The target is a nonstructural protein, or possibly a single domain of one, with this sequence: MKLYALHDRKACAFSSFHVERSDAQASRGFADAVRAKDSVFSKYPEDFELVSLCDVHAEYDDLPTHMAVGAMEFRVVLSASQVVSLDAAASGQLSLLKEA

Its site is a patch of strands and loops rich in hydrophobic side chains. The starting binder was an 86-residue minibinder: GLRPAVTAFDKNGKHYEEEFEIDDDLSEEELQVRFQLAAIKVIAHQLLRDGYPVNFDAEFKRRNDDGSMEFEFYPDGITATVSPLN

Structure prediction before any mutation:
Amino acid sequence: MKLYALHDRKACAFSSFHVERSDAQASRGFADAVRAKDSVFSKYPEDFELVSLCDVHAEYDDLPTHMAVGAMEFRVVLSASQVVSLDAAASGQLSLLKEA
Amino acid sequence: GLRPAVTAFDKNGKHYEEEFEIDDDLSEEELQVRFQLAAIKVIAHQLLRDGYPVNFDAEFKRRNDDGSMEFEFYPDGITATVSPLN
Repeated sequence: MKLYALHDRKACAFSSFHVERSDAQASRGFADAVRAKDSVFSKYPEDFELVSLCDVHAEYDDLPTHMAVGAMEFRVVLSASQVVSLDAAASGQLSLLKEA
Repeated sequence: GLRPAVTAFDKNGKHYEEEFEIDDDLSEEELQVRFQLAAIKVIAHQLLRDGYPVNFDAEFKRRNDDGSMEFEFYPDGITATVSPLN
């Protein structure tokens, strides 16, 4: 599991902190938010990205057992620009290529 | 490098402090990102330790004249200040 967040590059700020099992699950939720009607993320796609911040693991040394965070990383998982670009390409290319 | 510090307070006034290390040639934008990540680490760790789900938002409140930055975290009402200690 990892801690994910939304990074607003223009505001230099992070929000929407959540734990997901994988990049694929986090990316699905972020892409849905970008695709939502009237999404600010699709209006300014250069500004927003999904990032992985650190690992999340079980800590057994203390009682009760709890989850803890590892060292901070900061890894871009998926940008809103990538979602918009993939969706635009899929609209054109899917009509040509068909889901093959 | 520089050794700034995070100071965080939960809604009950419980205090958390952690120093961290950064390179001293970072741009102002890079410093802001690093300060926020340091605050996020402290707060995420505390929420996880207390058994809370990690599903929260953050608000950057202000950058102070001394270079410190203030953040507020929802819904728990945690506040954090990241200070550029030398």

The binder laid its first helix across target F14, F17, L53, V69 and M72, while a loop and its third strand ran alongside target S16 and F17. Every structure and binding outcome here came from computation, with nothing measured at the bench. Each round made replacements in the best design so far, the incumbent, and was judged against it.

Here's what R49S with F56V did in round 1: it sharply lowered predicted affinity. Binder R49, on the helix, had formed a salt bridge with target D62 and rested against H66. Binder F56, in the loop, had packed on target F17 and shared a backbone hydrogen bond with it. Serine has no charge and valine no ring, so either loss could have mattered. The variant could not be placed reliably on the target, and the starting design stayed.

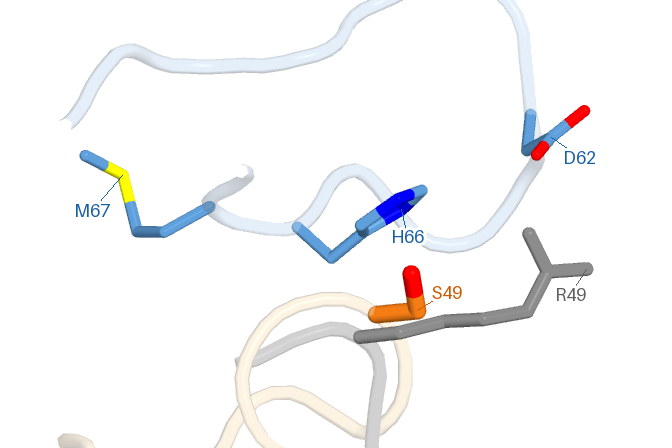
R49S near target D62, H66 and M67, with the old side chain gray, the new one orange and target residues blue. These views use one predicted model apiece and draw its polar contacts as dashes; some don't hold up in repeat predictions, and the text doesn't count them.

In round 2, Y52E appeared highly beneficial to predicted binding. Neither tyrosine nor glutamate at this binder loop position kept a steady hold on the target, so the effect was presumably indirect. Binder V33 traded target F14 for F74, binder V54 picked up target F17, and binder D57 met target S15. Binder E29 left target C12, and binder Q36 lost its hydrogen bond to the target F14 backbone. Y52E was carried forward.

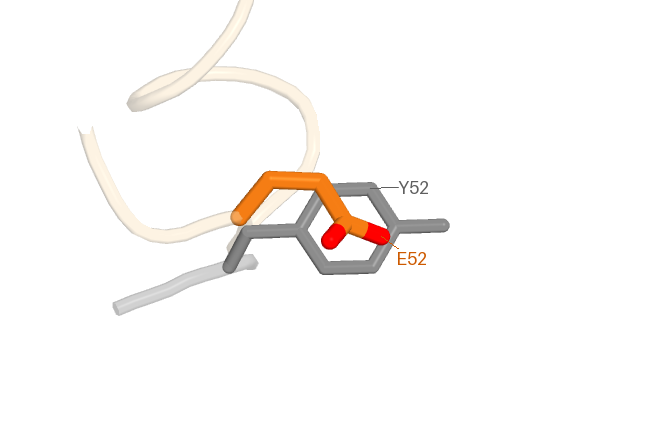
Y52E, with no target residue close enough to draw.

Round 3 paired K41Q with L48K, and the predicted affinity went down. Binder K41 had lain against target V69 and M72, whereas glutamine touched C54 and V69 and hydrogen bonded to the G70 backbone. Binder L48 had only grazed the target, and lysine there reached target M1, V56 and A58. These new contacts belonged to a different docking arrangement, so they were not simply additions to the old interface. Both replacements were dropped.

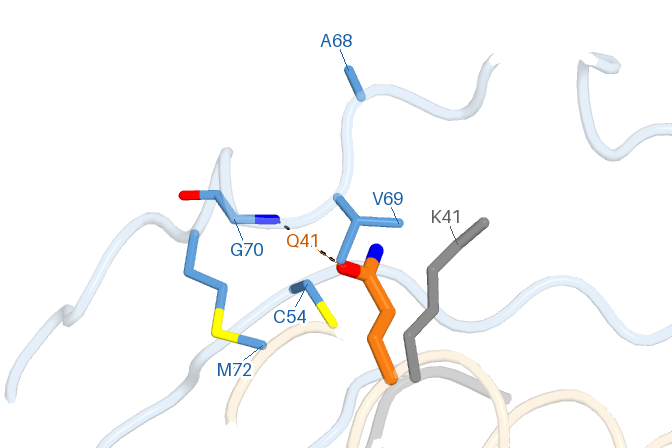
K41Q among target C54, A68, V69, G70 and M72.

Here's what Q32N did in round 4: it reduced modelled affinity. Binder Q32, on the helix, had packed against target C12, which asparagine hardly reached. Binder V33 and L37 also lost target F74, although binder L48 gained contacts farther along. The amide was retained on a side chain one carbon shorter, which suggests that reach mattered here.

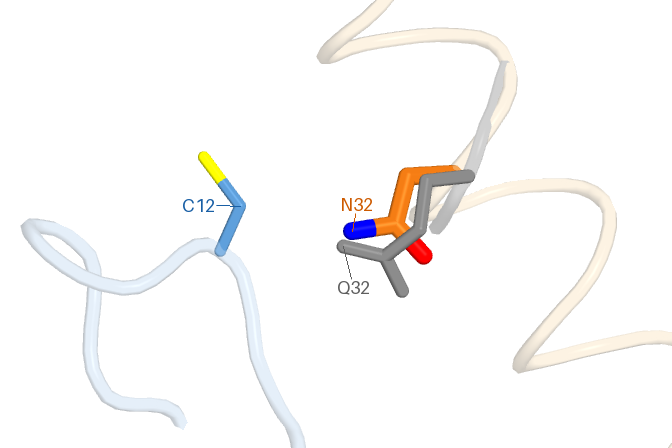
Q32N beside target C12.

L37F, in round 5, appeared detrimental to computed binding. Binder L37 had sat on the helix against target F14, M72 and F74. Phenylalanine kept those partners and added L53, but the binder docked differently. A rigid ring may have been too bulky for the seat that leucine occupied, even in such greasy surroundings.

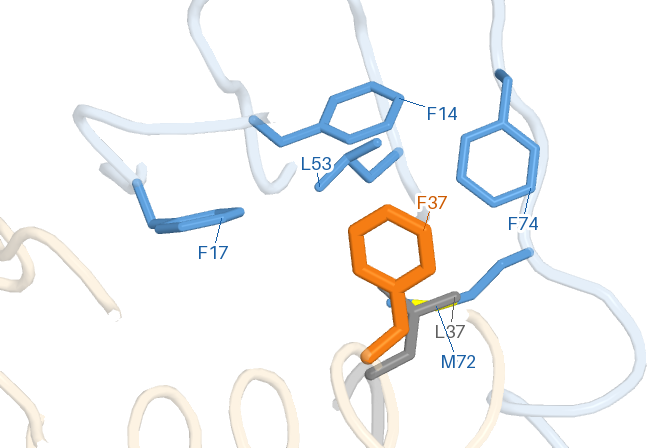
L37F with target F14, F17, L53, M72 and F74.

For R34W in round 6, the affinity prediction pointed steeply down. Binder R34 had just brushed target E73 and F74, and the tryptophan variant had no trustworthy docked structure. Swapping a flexible cation near a glutamate for a large ring could have been unfavorable, but such faint contacts did not explain the size of the drop.

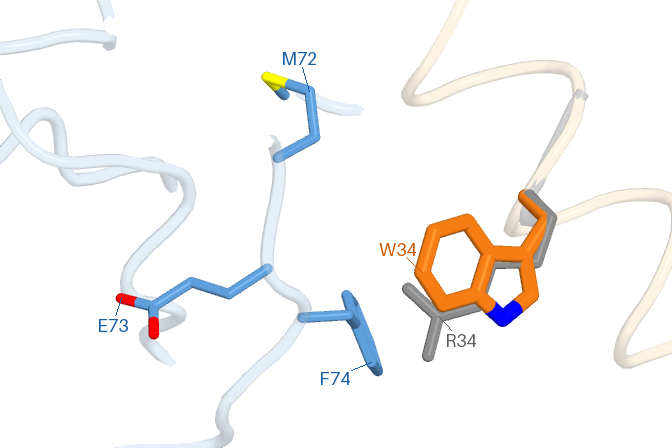
R34W near target M72, E73 and F74.

Here's what K41R plus V54Q did in round 7: it cut predicted affinity heavily. Arginine at binder position 41 kept target M72 but lost V69. In the binder loop, V54 had packed on target F17, while the polar glutamine only skimmed F17, H18 and V19. Binder A58 also lost its backbone hydrogen bond with target F14, and binder V33 left target F74. The strand pairing seemed to have loosened, though neither replacement could be blamed individually.

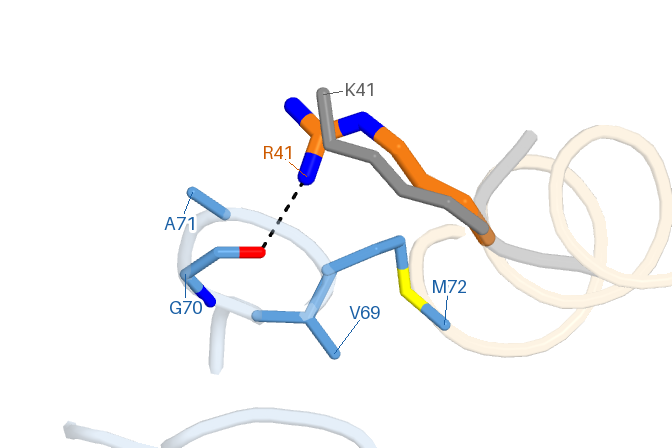
K41R beside target V69, G70, A71 and M72.

In round 8, Q36L appeared very harmful to predicted binding. Binder Q36, on the helix, had hydrogen bonded to the target C12 backbone and packed on F14. Leucine instead met target F17 in a rearranged complex. A purely hydrophobic side chain probably suited this spot poorly, since it had nothing to offer the polar backbone along the target's strand.

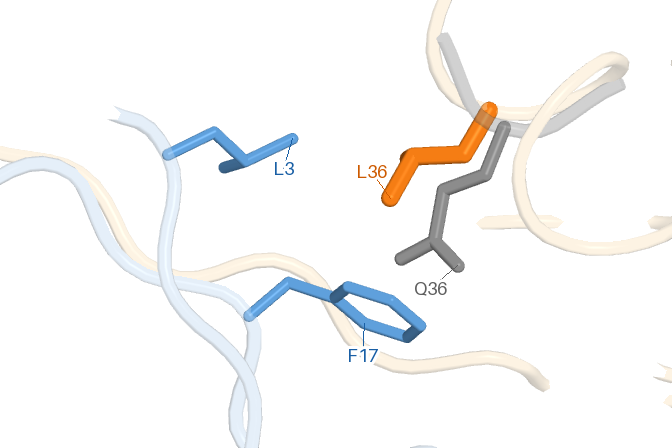
Q36L with target L3 and F17.

Round 9 tried V33I, and the computed affinity went up. Binder position 33, on the helix, packed on target F74 both before and after. Isoleucine keeps valine's branching and adds a carbon, so it plausibly filled the space against that ring more snugly. V33I joined Y52E in the incumbent.

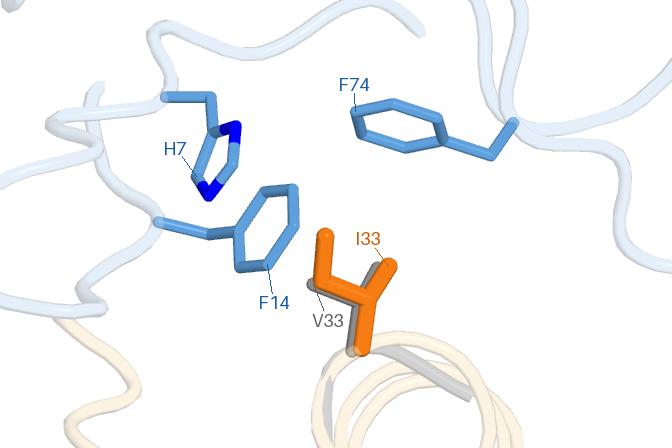
V33I among target H7, F14 and F74.

Here's what Q36E with I40T did in round 10: it lowered expected affinity. Glutamate at binder position 36 lost the hydrogen bond to target C12 and made only glancing contact with F14 and F17. Binder I40, on the helix, had bridged target F14 and F17, while threonine held only F17. The binder sat differently, and this round alone could not separate the two effects.

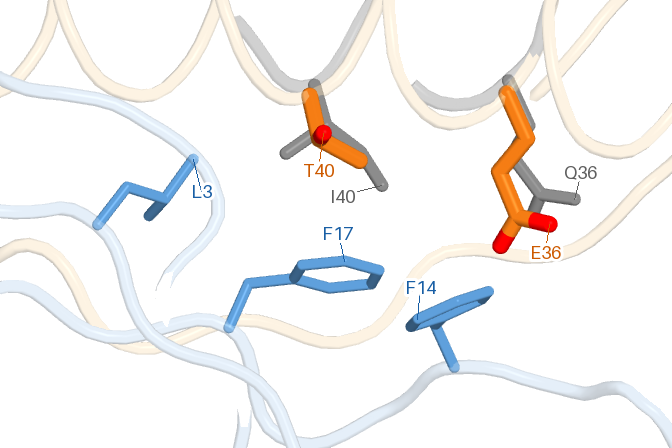
I40T and Q36E with target L3, F14 and F17.

In round 11, I40T with R49K appeared strongly detrimental to modelled binding. Threonine at binder position 40 again reached target F17 without F14. Binder R49 had packed on and hydrogen bonded to target H66, but in the altered docking lysine merely brushed target Y60. Contacts had thus been lost at both the middle and the end of the helix.

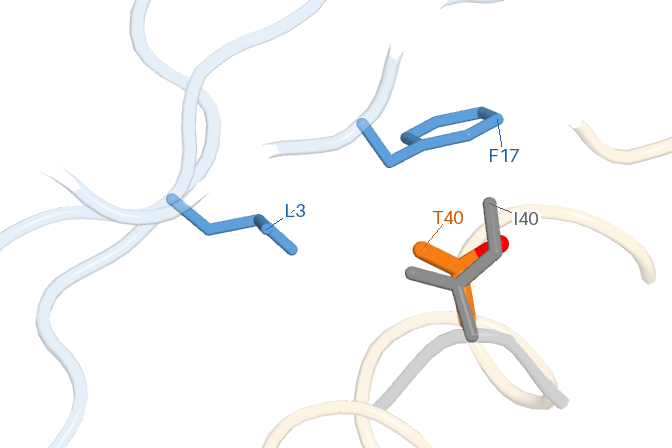
I40T near target L3 and F17.

Round 12 took Q36E alone, and the affinity prediction came out about flat. The binder's glutamate still packed on target F14 but gave up the hydrogen bond to the C12 backbone. Binder Q32 lost target C12, while binder E29 gained a salt bridge with target R9, perhaps in compensation. That hydrogen bond was evidently dispensable here. Set beside Q36L, this suggested that a polar side chain of glutamine's shape was what mattered. The incumbent kept Q36.

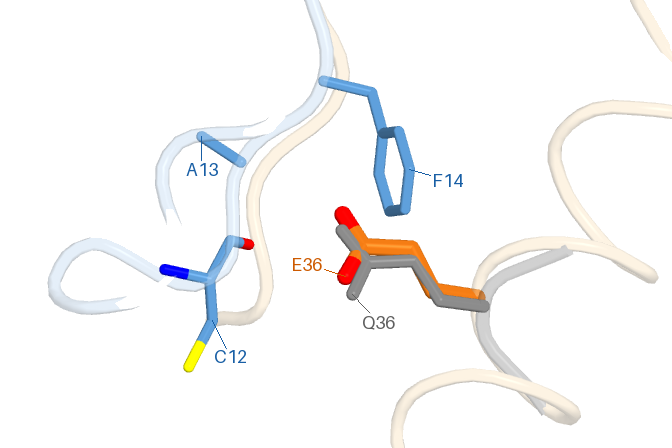
Q36E beside target C12, A13 and F14.

Here's what I40T did by itself in round 13: it weakened predicted binding. Once more the binder's threonine lost target F14, kept F17 and came with a changed docking. A smaller side chain bearing a hydroxyl was probably a poor filler between two aromatic rings. This replacement was enough to account for the decline in round 10.

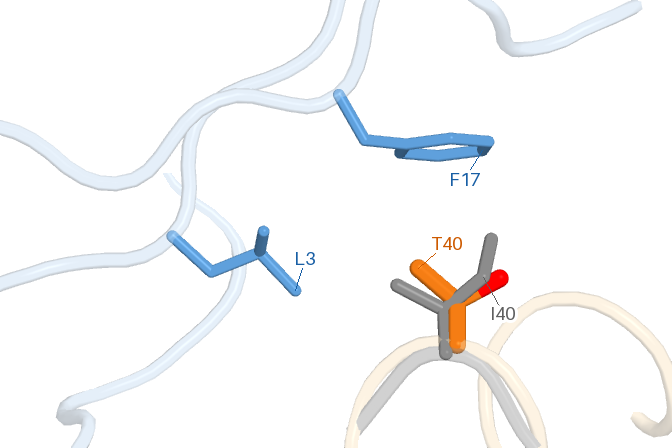
I40T alone, with target L3 and F17.

T7I, in round 14, appeared severely detrimental to computed binding. This position lay on the binder's first strand and had no lasting target contact with either side chain, yet the binder docked in another way. The contacts offered no explanation, though an effect on the binder's own fold was possible.

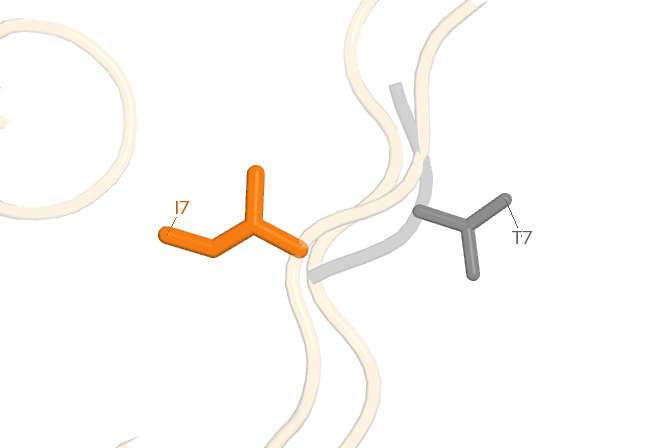
T7I, with no target residue near enough to show.

Round 15 combined I40L with R49N, and the predicted affinity fell a long way. No dependable complex emerged. Leucine changed the branching of the binder side chain that had bridged target F14 and F17, and asparagine shortened the one that had reached target H66. Either could have been responsible, so leucine was not ruled out in its own right.

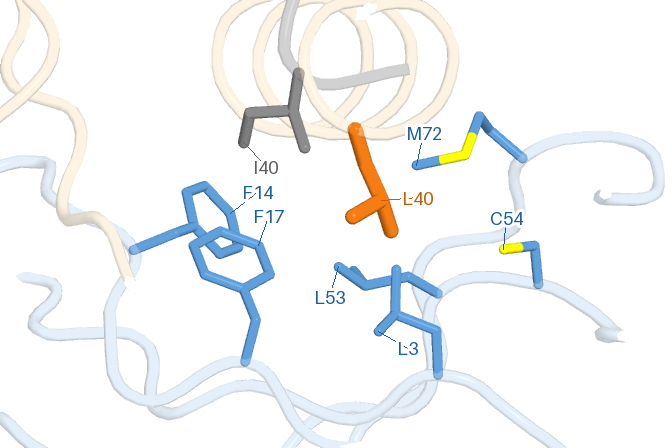
I40L among target L3, F14, F17, L53, C54 and M72.

Here's what N55G did in round 16: it lowered modelled affinity. Binder N55, in the loop, had no stable target contact, and glycine came only lightly against target F17. Binder E59, on the third strand, lost target A13. Glycine's flexibility may have loosened the loop leading into that strand.

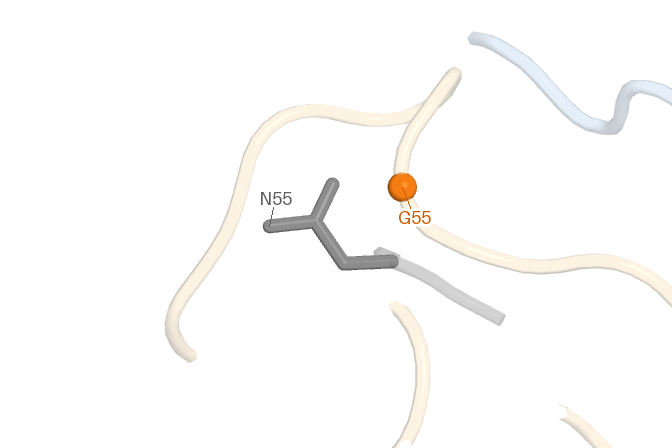
N55G, with no target residue within drawing range.

In round 17, I40V appeared very damaging to predicted binding. Like threonine, valine at this binder position kept target F17 and lost F14. The binder slid: its I33 and L37 came off target F74, and its Q36 hydrogen bond moved from the target C12 backbone to that of F14. Valine has no hydroxyl, so polarity alone could not explain the results here. The likelier common cause was that both replacements were too short to span the rings.

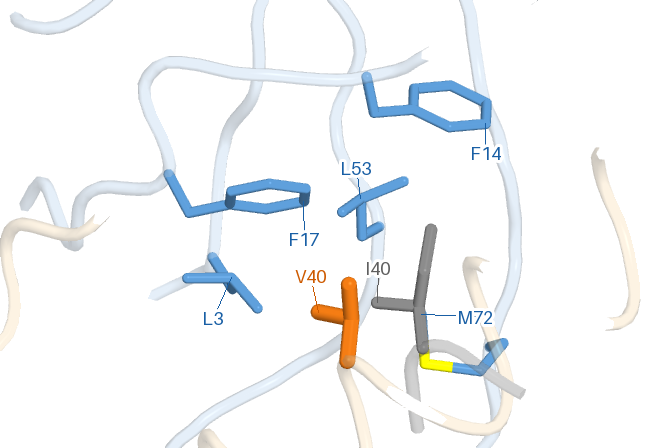
I40V among target L3, F14, F17, L53 and M72.

With I33Y and E59D in round 18, the computed affinity dropped sharply. Binder I33 had packed on target F74. Tyrosine instead lay against target C12, F14 and M72 and hydrogen bonded to the C12 and A13 backbones, with the binder docked another way. The shorter aspartate at binder position 59 lost target A13. The ring may have outgrown a space that suited isoleucine, but it was not tested alone.

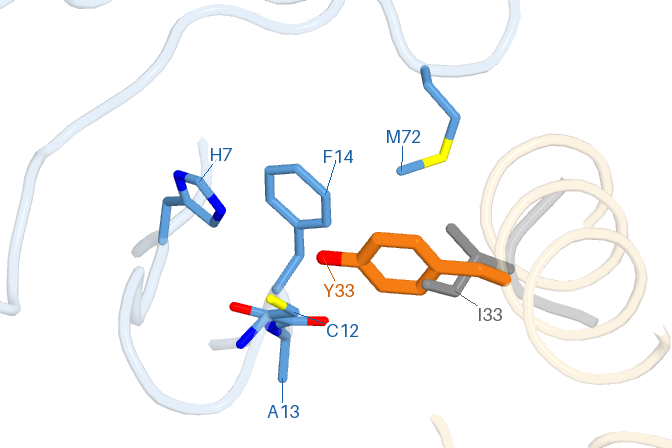
I33Y with target H7, C12, A13, F14 and M72.

Here's what A8V with R49K did in round 19: it raised predicted affinity. Binder position 8, on the first strand, had no steady target contact before or after. Lysine at binder position 49 still packed on target H66, without arginine's hydrogen bond. Binder E29 gained the salt bridge with target R9, and binder E59 left target A13. R49K had fared badly alongside I40T, so its effect may depend on context, or A8V may have helped from within the fold. Both were kept, with the credit unresolved.

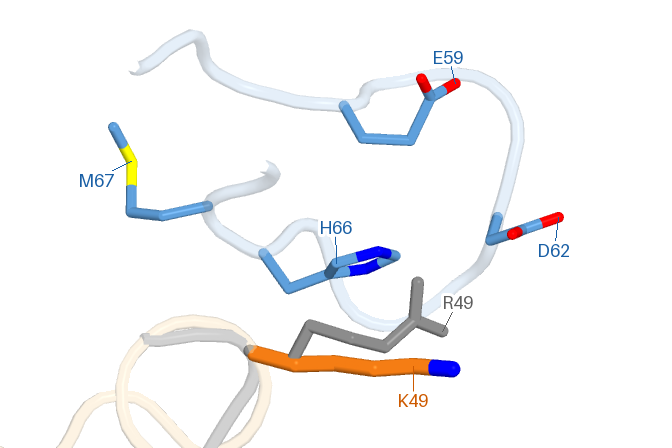
R49K near target E59, D62, H66 and M67.

That variant was the best overall, with a confidently modelled interface and predicted binding far better than the start. It carried A8V, V33I, R49K and Y52E: GLRPAVTVFDKNGKHYEEEFEIDDDLSEEELQIRFQLAAIKVIAHQLLKDGEPVNFDAEFKRRNDDGSMEFEFYPDGITATVSPLN

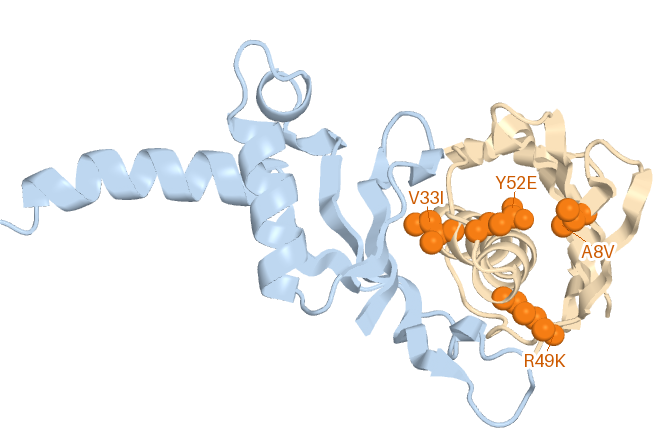
The final complex, with the target pale blue, the binder pale orange and the side chains that differ from the start as orange spheres.

For this target, the predictions favored a helix with closely fitted aliphatic side chains: binder I33 against target H7 and F74, L37 against F14, M72 and F74, and I40 spanning F14 and F17. Around that core they favored long polar side chains, with binder Q32 at target C12, Q36 (or glutamate) at target F14, and E29 paired with target R9. Binder K41, H45 and K49 covered target M72, V69 and H66, respectively. Alongside the helix, the best model had hydrophobic binder V54 and F56 on target F17, and backbone hydrogen bonds from binder A58 and F60 to target F14 and C12. Away from the interface, glutamate was preferred to tyrosine at binder position 52.

The predictions argued against shortening binder positions 32 or 40, putting large rings at 34 or 37 (and possibly 33), or placing leucine at 36, isoleucine at 7 or glycine at 55. They also gave no reward for new contacts that came with a different docking, so the favored approach was to refine the fit around the target's phenylalanines while preserving the strand pairing.